# Fitting an antibody Fv to a bacterial monooxygenase

The site on this bacterial antibiotic biosynthesis monooxygenase poses a mixed chemical problem. A binder must cover hydrophobic side chains on helices and a strand, accommodate nearby acids, and grip a loop whose small residues offer little beyond backbone. All structures and outcomes described here were computed, and none was measured.

Target sequence: MSKTAVIAKIVAAPGRRDEAVSVLEKLFSAVSEEPGTEQYILHTDTRDEDTIWMYELYTDDEALAVHSSSETMAIVFGEIGPLLGAAPELIVLEAKRAKATDV

Starting Fv: VH: QVQLVESGPGRVKPSQTLSLTCTVSGDSISIYGDYLNWIRQPAGKELEWIGRILLGMGPFYNPSLKSRVTISVDRSKNEFSLTLNSVTAADTAVYFCGRHSQSSKEDYWGQGTLVTVSS VL: AIQMTQSPSTLSASVGDRVTITCRASQDINNYLAWYQQKPGKAPKLLIYDASTLYSGVPTRFSGSGSGTEFTLTISSLQPDDFASYYCQQYGVYVTFGRGTKVEIK

Predicted starting complex, target first:
């Protein structure tokens, strides 16, 4: 079965991207204890100073649902909401092939 | 077609926890950019958004309620739920669940369920 | 939090009238605004999203306009089915509804 990948676009309010990054970094301790969350990469956009990109790889759709429903996610998104300038956007993907990781 | 139906107790005593479930039929709960919402409306009053969750991201809650609110998803049952702690009479309302697709802009609401908070 | 100021709160009109309802946002919300219709005892129904895009199946007498902080819902020729309450909704990060406009028969 193919793994589930996510690309998330997170747009900070003007001047608030570094703060938003700091809040999102709190997810990484919880994510490290989620075996179904296989990759979790925080990126800052190189051209749009307000935009953050997440790349995420999950064992399956249920692993994605577990991650989304965690207490840590609720706490972090309660803190990040005031720092955002737009509703987050998600692109959910079926991983078909990868170098250096099993998909 | 796609239907959303709220279920739960119609009456909750003050200081207790209100729990509601939204059952989705006619389609699976989408992992493809759907917001799953809870909204309420006290009798004769305006709509109040409680919160929403986007799978792969996380919940956003109304700041006035966030200390008492949890939204969760059970994809195996095709359901999502609302928990509201420490209720008072001010929490008496009709509660709606909703599903809004980011990509297709489809917008679905349940018919609503009345929850009364009283002794 | 973003506040939505909706006016008027109540509007009396006759069938065939042109009806205009306005919403003002406390800050720039781009075009992230929807309009909903609600009848008593029923869930709201989406009419307009992204400020001006007509939702599938909604009659063309409904139209939306505006961007930034000022938005308008127009019903070009009121029909009997249009007597209802109308709400604007901003949907940036958090969701906020206007207080509603009740459109009543004159």
């Amino acid at each position: 079965m193919s793994k589930t990948a996510v690309i998330a676009k997170i747009v900070a309010a003007p001047g608030r991207r570094d703060e938003a990054v700091s809040v999102l970094e709190k997810l990484f301790s919880a994510v490290s204890e989620e075996p179904g969350t296989e990759q979790y990469i925080l990126h800052t956009d190189t051209r749009d100073e307000d935009t953050i990109w997440m790349y995420e790889l999950y064992t399956d759709d249920e692993a994605l649902a577990v991650h989304s429903s965690s207490e840590t996610m609720a706490i972090v998104f309660g803190e990040i909401g005031p720092l955002l300038g737009a509703a987050p956007e998600l692109i959910v993907l079926e991983a078909k092939r990868a170098k250096a990781t099993d998909v | 077609q796609v239907q959303l139906v709220e279920s739960g107790p119609g009456r909750v005593k003050p200081s207790q926890t209100l729990s509601l479930t939204c059952t989705v039929s006619g389609d699976s709960i989408s992992i493809y950019g759907d917001y799953l919402n809870w909204i309420r409306q006290p009798a004769g009053k305006e709509l109040e958004w409680i919160g929403r969750i986007l799978l792969g991201m996380g919940p956003f809650y109304n700041p006035s309620l966030k200390s008492r609110v949890t939204i969760s998803v059970d994809r195996s049952k095709n359901e999502f739920s609302l928990t509201l702690n420490s209720v008072t009479a001010a929490d008496t309302a009709v509660y709606f669940c909703g599903r809004h697709s980011q990509s297709s802009k489809e917008d679905y609401w349940g018919q609503g369920t009345l929850v009364t908070v009283s002794s | 939090a973003i506040q939505m100021t909706q006016s008027p709160s109540t509007l009396s009109a006759s069938v065939g009238d042109r009806v205009t309802i306005t919403c003002r946002a406390s800050q720039d919300i781009n075009n992230y605004l929807a309009w909903y219709q609600q009848k008593p005892g029923k869930a709201p129904k989406l009419l307009i999203y992204d400020a001006s895009t007509l939702y599938s199946g909604v009659p063309t007498r409904f139209s939306g306009s505006g961007s930034g902080t000022e938005f308008t819902l127009t019903i070009s020729s009121l029909q009997p089915d249009d007597f209802a309450s109308y709400y604007c909704q901003q949907y940036g990060v958090y969701v906020t509804f206007g207080r509603g406009t009740k459109v009543e028969i004159k």

Binder residues carry H: or L: for the heavy or light chain, and target residues have no prefix. Numbering is sequential along each chain.

At the start, CDR-H2 lay against F77, P88 and L90, CDR-H1 reached D61, P88 and V92, and CDR-L3 covered G81 and L84.

## Step 1: H:Y35→V

H:Y35, in CDR-H1, hydrogen-bonded to the P88 backbone. With valine, predicted binding was essentially unchanged, and the starting Fv remained the working design. Valine made no lasting contact, so the bond appeared dispensable in this setting.

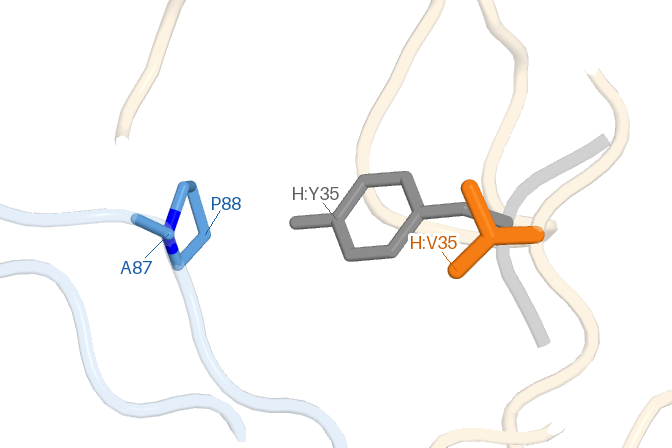
H:Y35→V near A87 and P88, with the old side chain gray, the new one orange and target residues blue. Each close-up shows one of several predicted models, with close polar atoms joined by dashes; the text follows the consensus of the predictions, so the two can differ.

## Step 2: H:S104→L

H:S104, in CDR-H3, had no stable contact with the target. Leucine gave a better predicted binder and was kept. It made no stable contact either, so the contacts left the gain unexplained.

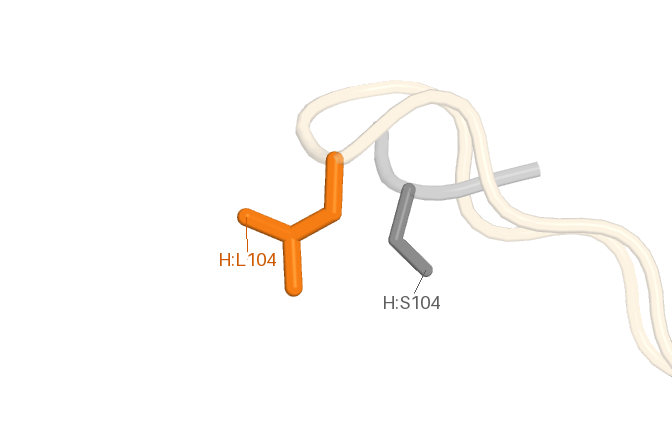
H:S104→L, with no target residue close enough to draw.

## Step 3: L:Y94→F

L:Y94, in CDR-L3, rested on G81. Removing its hydroxyl made little difference to predicted binding, and tyrosine stayed. Phenylalanine touched G81 and P82, suggesting that the ring was sufficient here.

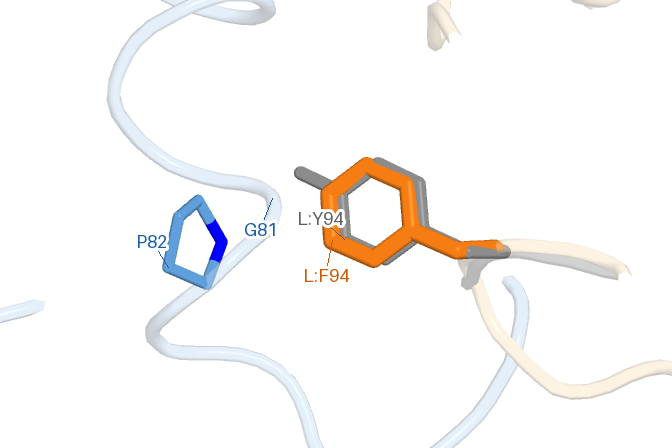
L:Y94→F beside G81 and P82.

## Step 4: H:G56→L

The backbone of H:G56, in CDR-H2, hydrogen-bonded to S68. Leucine was predicted to bind about equally well and was not adopted. It packed against V6, L64, H67, S68 and L90, but losing the hydrogen bond may have offset that gain.

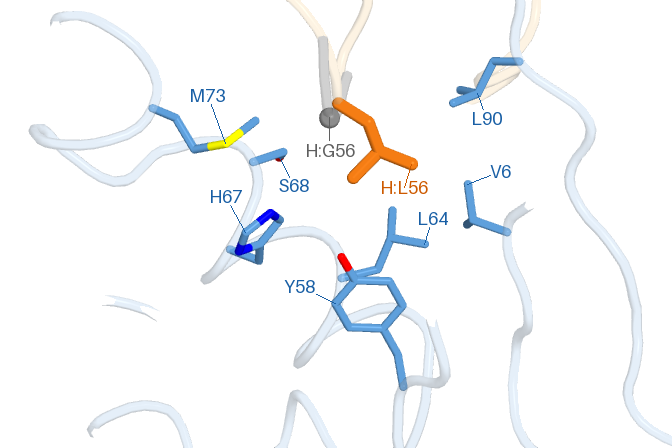
H:G56→L among V6, L64, H67, S68 and L90.

## Step 5: H:M57→S/H:S103→R

H:M57, in CDR-H2, reached A8, I10, F77, P88 and L90, while H:S103, in CDR-H3, had no regular partner. Predicted binding improved, and both replacements entered the working design.

Serine retained only F77 and L90, and arginine lay against I91. H:Y32 picked up D61 and H:L54 picked up P88, while H:G56 lost its bond to S68. The new strand contact or a resettling of CDR-H2 could have been responsible, but neither replacement was tested alone.

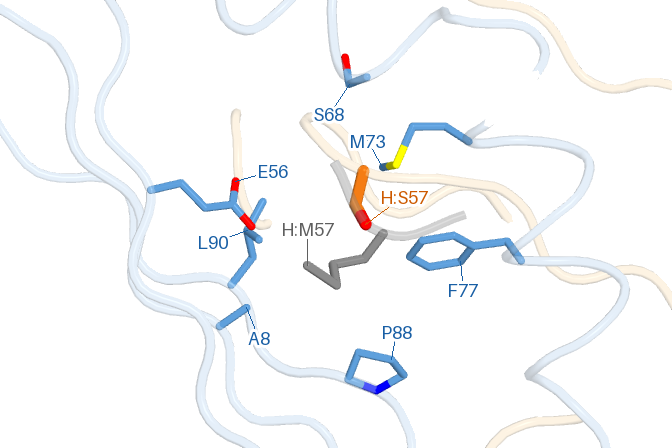
H:M57→S with nearby residues including A8, F77, P88 and L90.

## Step 6: L:G92→Q

L:G92, in CDR-L3, only grazed A87. Predicted binding stayed about level with glutamine, so glycine remained. Glutamine packed against G85 and made a main-chain hydrogen bond with A87. Other contacts shifted both ways, and the loss of H:L54 on P88 and H:S57 on F77 perhaps cancelled the gains.

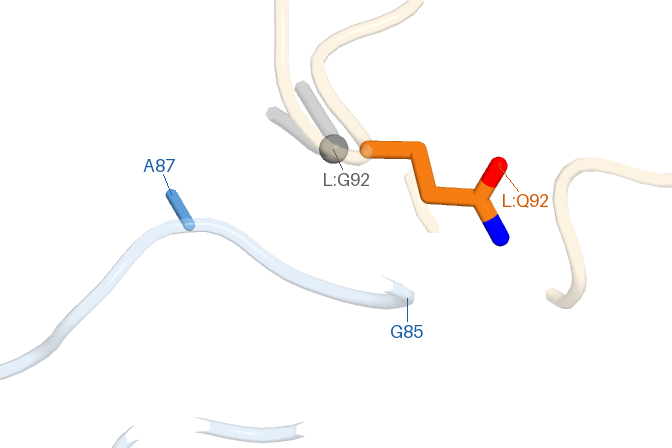
L:G92→Q beside G85 and A87.

## Step 7: H:Y35→V

H:Y35 now touched A87 as well as bonding to the P88 backbone. This time the valine variant was predicted to bind far more weakly and was dropped. Valine held neither contact, H:S57 left L90, and framework H:R75 lost its salt bridge to E62. The replacements accepted since step 1 had apparently made the interface more dependent on this tyrosine.

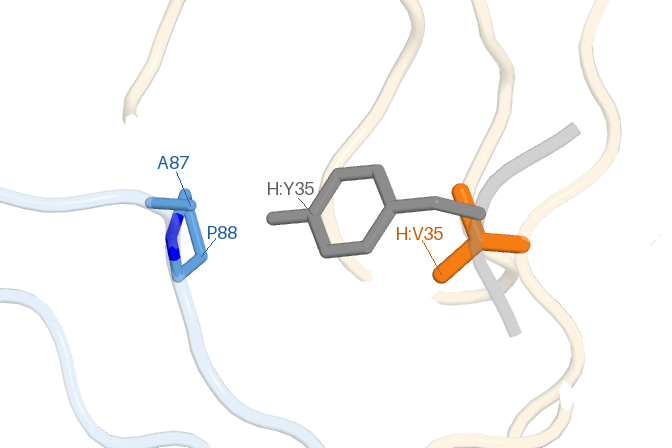
H:Y35→V near A87 and P88.

## Step 8: H:G56→L/H:F60→I

In CDR-H2, H:G56 brushed L64, S68 and L90, while H:F60 sat against F77 and P88. The pair gave a much poorer predicted binder and was discarded. The complex could not be placed reliably, leaving no contacts to interpret. Loss of the aromatic ring was a plausible cause, since H:L56 had been tolerated in step 4, but that was in a different background.

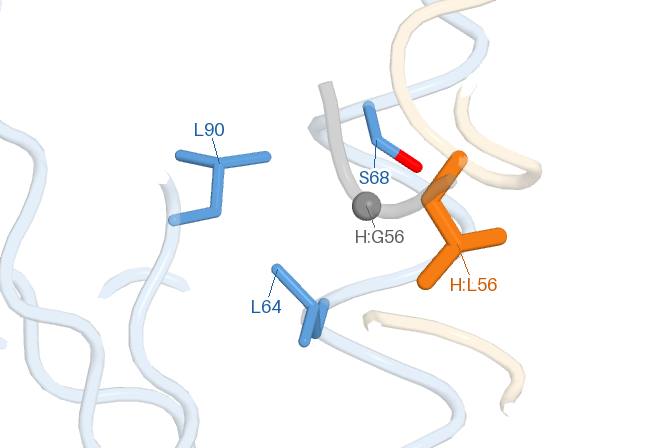
H:G56→L near L64, S68 and L90.

## Step 9: H:L55→V

H:L55, in CDR-H2, made only glancing contact with L90. Valine improved predicted binding and was carried forward. Its contact was just as marginal, so any benefit was probably indirect, perhaps through the shape of the loop.

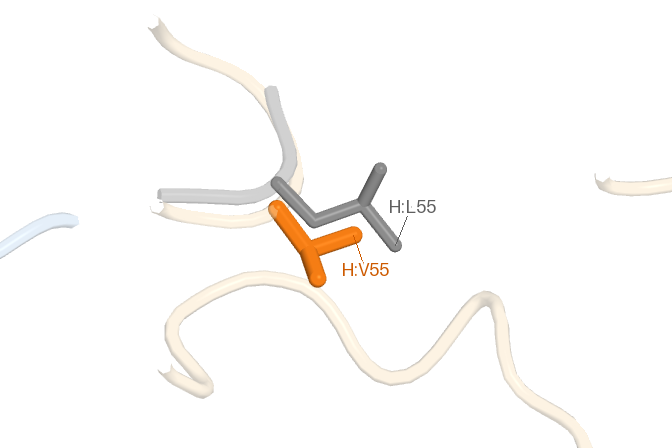
H:L55→V, with no target residue near enough to show.

## Step 10: L:G92→Q

L:G92 still scarcely reached A87. With H:V55 in place, the glutamine variant was predicted to bind more tightly and became the working design. It repeated the G85 packing and A87 bond of step 6 and added a hydrogen bond to the G85 backbone, although H:R75 lost E62. That extra bond may have made the difference, as an amide suits a loop with exposed main chain.

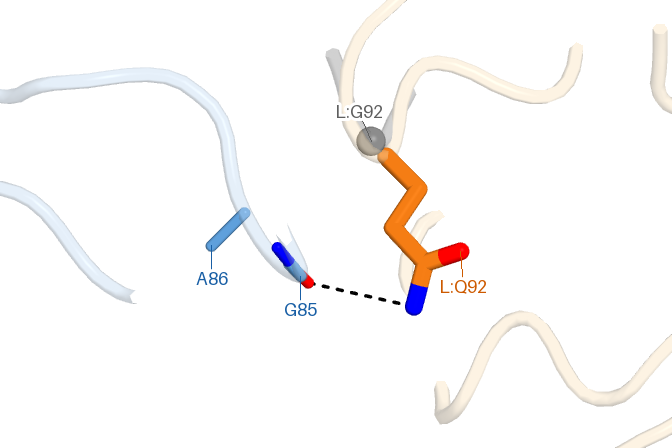
L:G92→Q beside G85 and A86.

## Step 11: H:P59→D

H:P59, in CDR-H2, lay against the helical residues A74 and F77. Aspartate reduced predicted binding and was rejected. It kept only a faint contact with F77, consistent with a carboxylate being ill suited to this nonpolar patch.

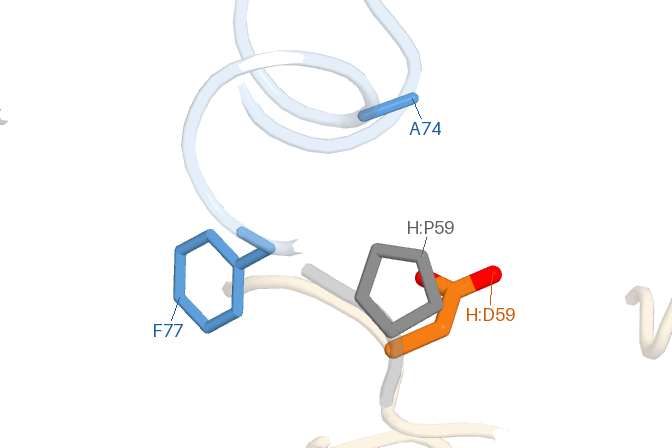
H:P59→D facing A74 and F77.

## Step 12: H:G33→L

H:G33, in CDR-H1, lightly touched L90. Leucine was expected to hurt binding badly, and glycine stayed. The new side chain found no stable partner, H:Y35 lost A87, and the F77 contact passed from H:P59 to H:S57. The loop may have needed glycine's small size or backbone freedom.

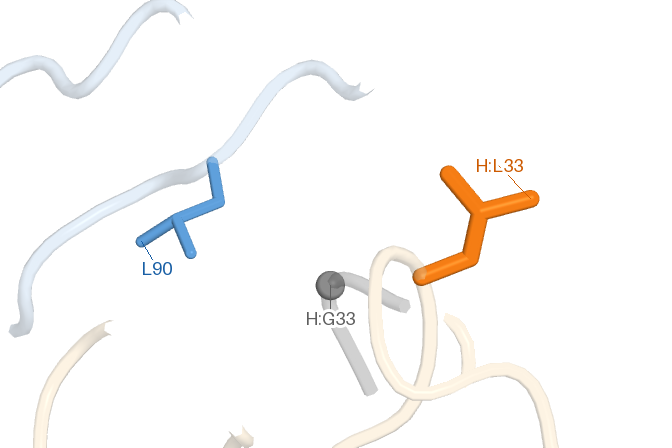
H:G33→L near L90.

## Step 13: H:L54→I

H:L54, in CDR-H2, packed against P88 and L90. Its isomer made a poorer predicted binder and was set aside. Isoleucine kept both contacts, but H:P59 lost F77, hinting that branching nearer the backbone shifted the loop.

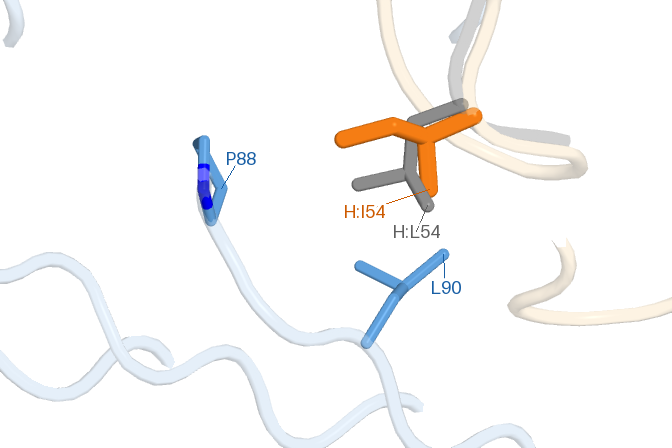
H:L54→I against P88 and L90.

## Step 14: H:L54→F

The same leucine, on P88 and L90, was next exchanged for phenylalanine. Predicted binding fell sharply, and leucine was retained. The ring touched only L90, H:Y35 lost A87, and H:S57 took over F77 from H:P59. Together with step 13, this suggested that shape mattered here beyond hydrophobicity.

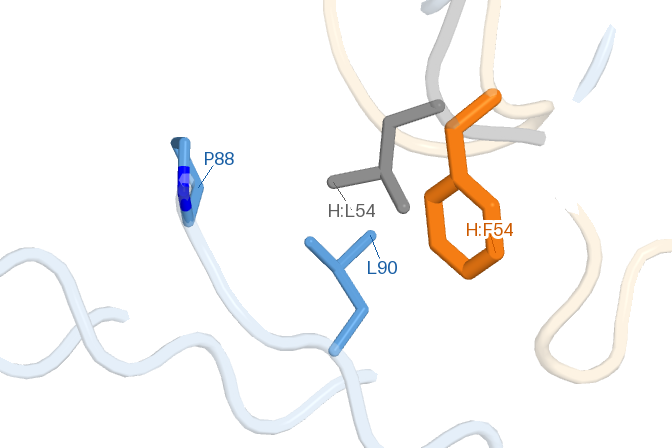
H:L54→F near P88 and L90.

## Step 15: H:G33→R/H:Q102→H

H:G33 skimmed L90, and H:Q102, in CDR-H3, skimmed E89. The variant was predicted to bind more weakly and was not kept.

Arginine packed against V92 and bonded to its backbone. Histidine touched E89 and L90 and bonded to the backbones of P88 and L90. Neighbouring CDR-H1 residues also gained contacts, but H:L54 lost P88 and L90, and H:Y35 lost A87. The central packing was probably worth more than the additions, though the effects of the two replacements could not be separated.

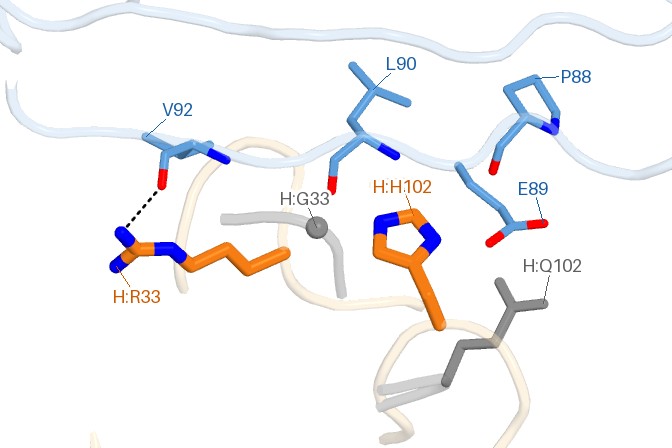
H:G33→R/H:Q102→H alongside P88, E89, L90 and V92.

## Step 16: H:Y32→E/H:G33→W

H:Y32, in CDR-H1, covered D61, L64 and V92, while H:G33 just reached L90. Predicted binding was greatly reduced, and the working design stood. Glutamate kept only V92, and tryptophan lay on I91. Repulsion from D61 may have contributed, as may bulk in place of the glycine, which would agree with step 12.

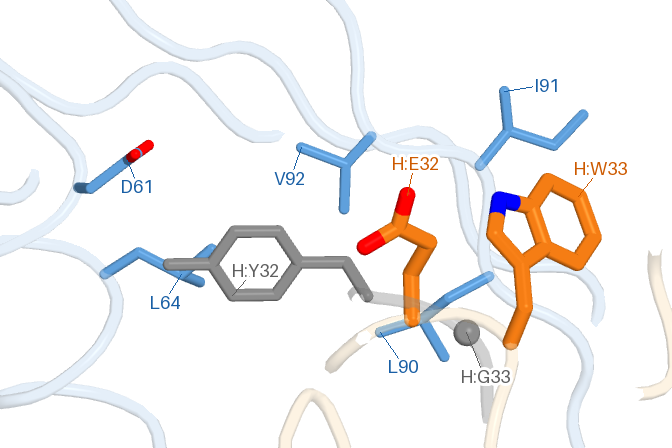
H:Y32→E/H:G33→W near D61, L64, L90, I91 and V92.

## Step 17: H:Y32→A

H:Y32, still on D61, L64 and V92, was cut back to alanine. Predicted binding hardly moved, and tyrosine was retained. Alanine only brushed L64, L90 and V92, and the contacts of H:P59 with F77 and H:R75 with D61 disappeared. However, H:I31 took up D61 and V92 and H:S57 reached F77, which may have compensated.

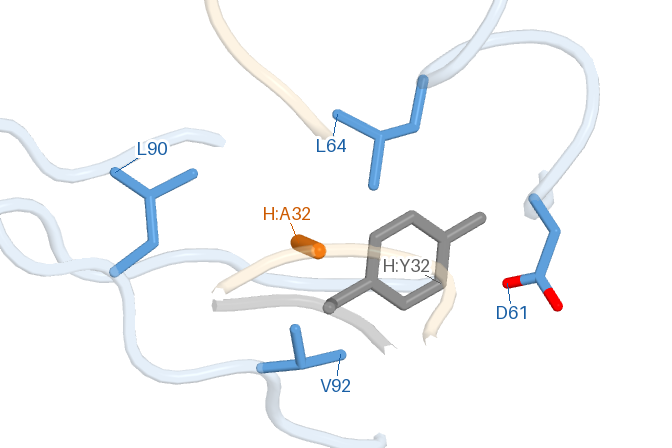
H:Y32→A near D61, L64, L90 and V92.

## The final design

The best design was that of step 10, carrying H:L55→V/H:M57→S/H:S103→R/H:S104→L/L:G92→Q. It was a far better predicted binder than the starting Fv, and its interface was modelled with confidence.

Final Fv: VH: QVQLVESGPGRVKPSQTLSLTCTVSGDSISIYGDYLNWIRQPAGKELEWIGRILVGSGPFYNPSLKSRVTISVDRSKNEFSLTLNSVTAADTAVYFCGRHSQRLKEDYWGQGTLVTVSS VL: AIQMTQSPSTLSASVGDRVTITCRASQDINNYLAWYQQKPGKAPKLLIYDASTLYSGVPTRFSGSGSGTEFTLTISSLQPDDFASYYCQQYQVYVTFGRGTKVEIK

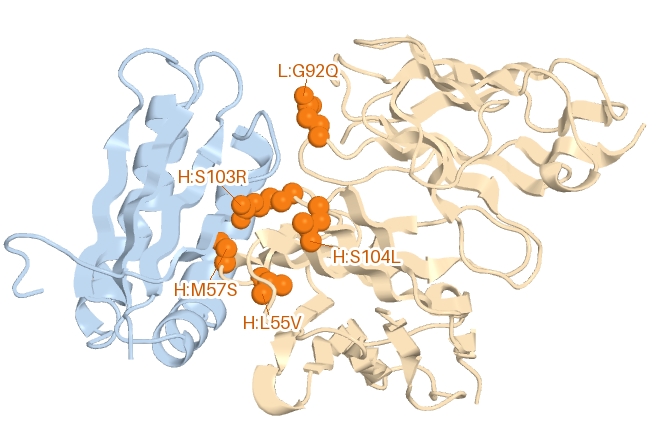
The final complex, with the target pale blue, the binder pale orange and side chains that differ from the start as orange spheres.

## What this target wants from a binder

The predictions favored closely fitted nonpolar packing over A74, F77, P88 and L90. That meant leucine at H:54, proline at H:59 and probably an aromatic ring at H:60, although the last was changed only in a pair. Along the G85–P88 loop they favored hydrogen bonds to backbone, from tyrosine at H:35 and glutamine at L:92, both of which mattered only in later backgrounds.

Around this core, valine at H:55 and leucine at H:104 were expected to help despite little or no contact, and serine at H:57 with arginine at H:103 was favored as a pair. H:32 tolerated alanine, and L:94 tolerated phenylalanine.

The predictions argued against a large side chain in place of H:G33, an acid at H:59, and isoleucine or phenylalanine at H:54. New contacts brought no predicted gain when they came at the cost of H:L54's packing on P88.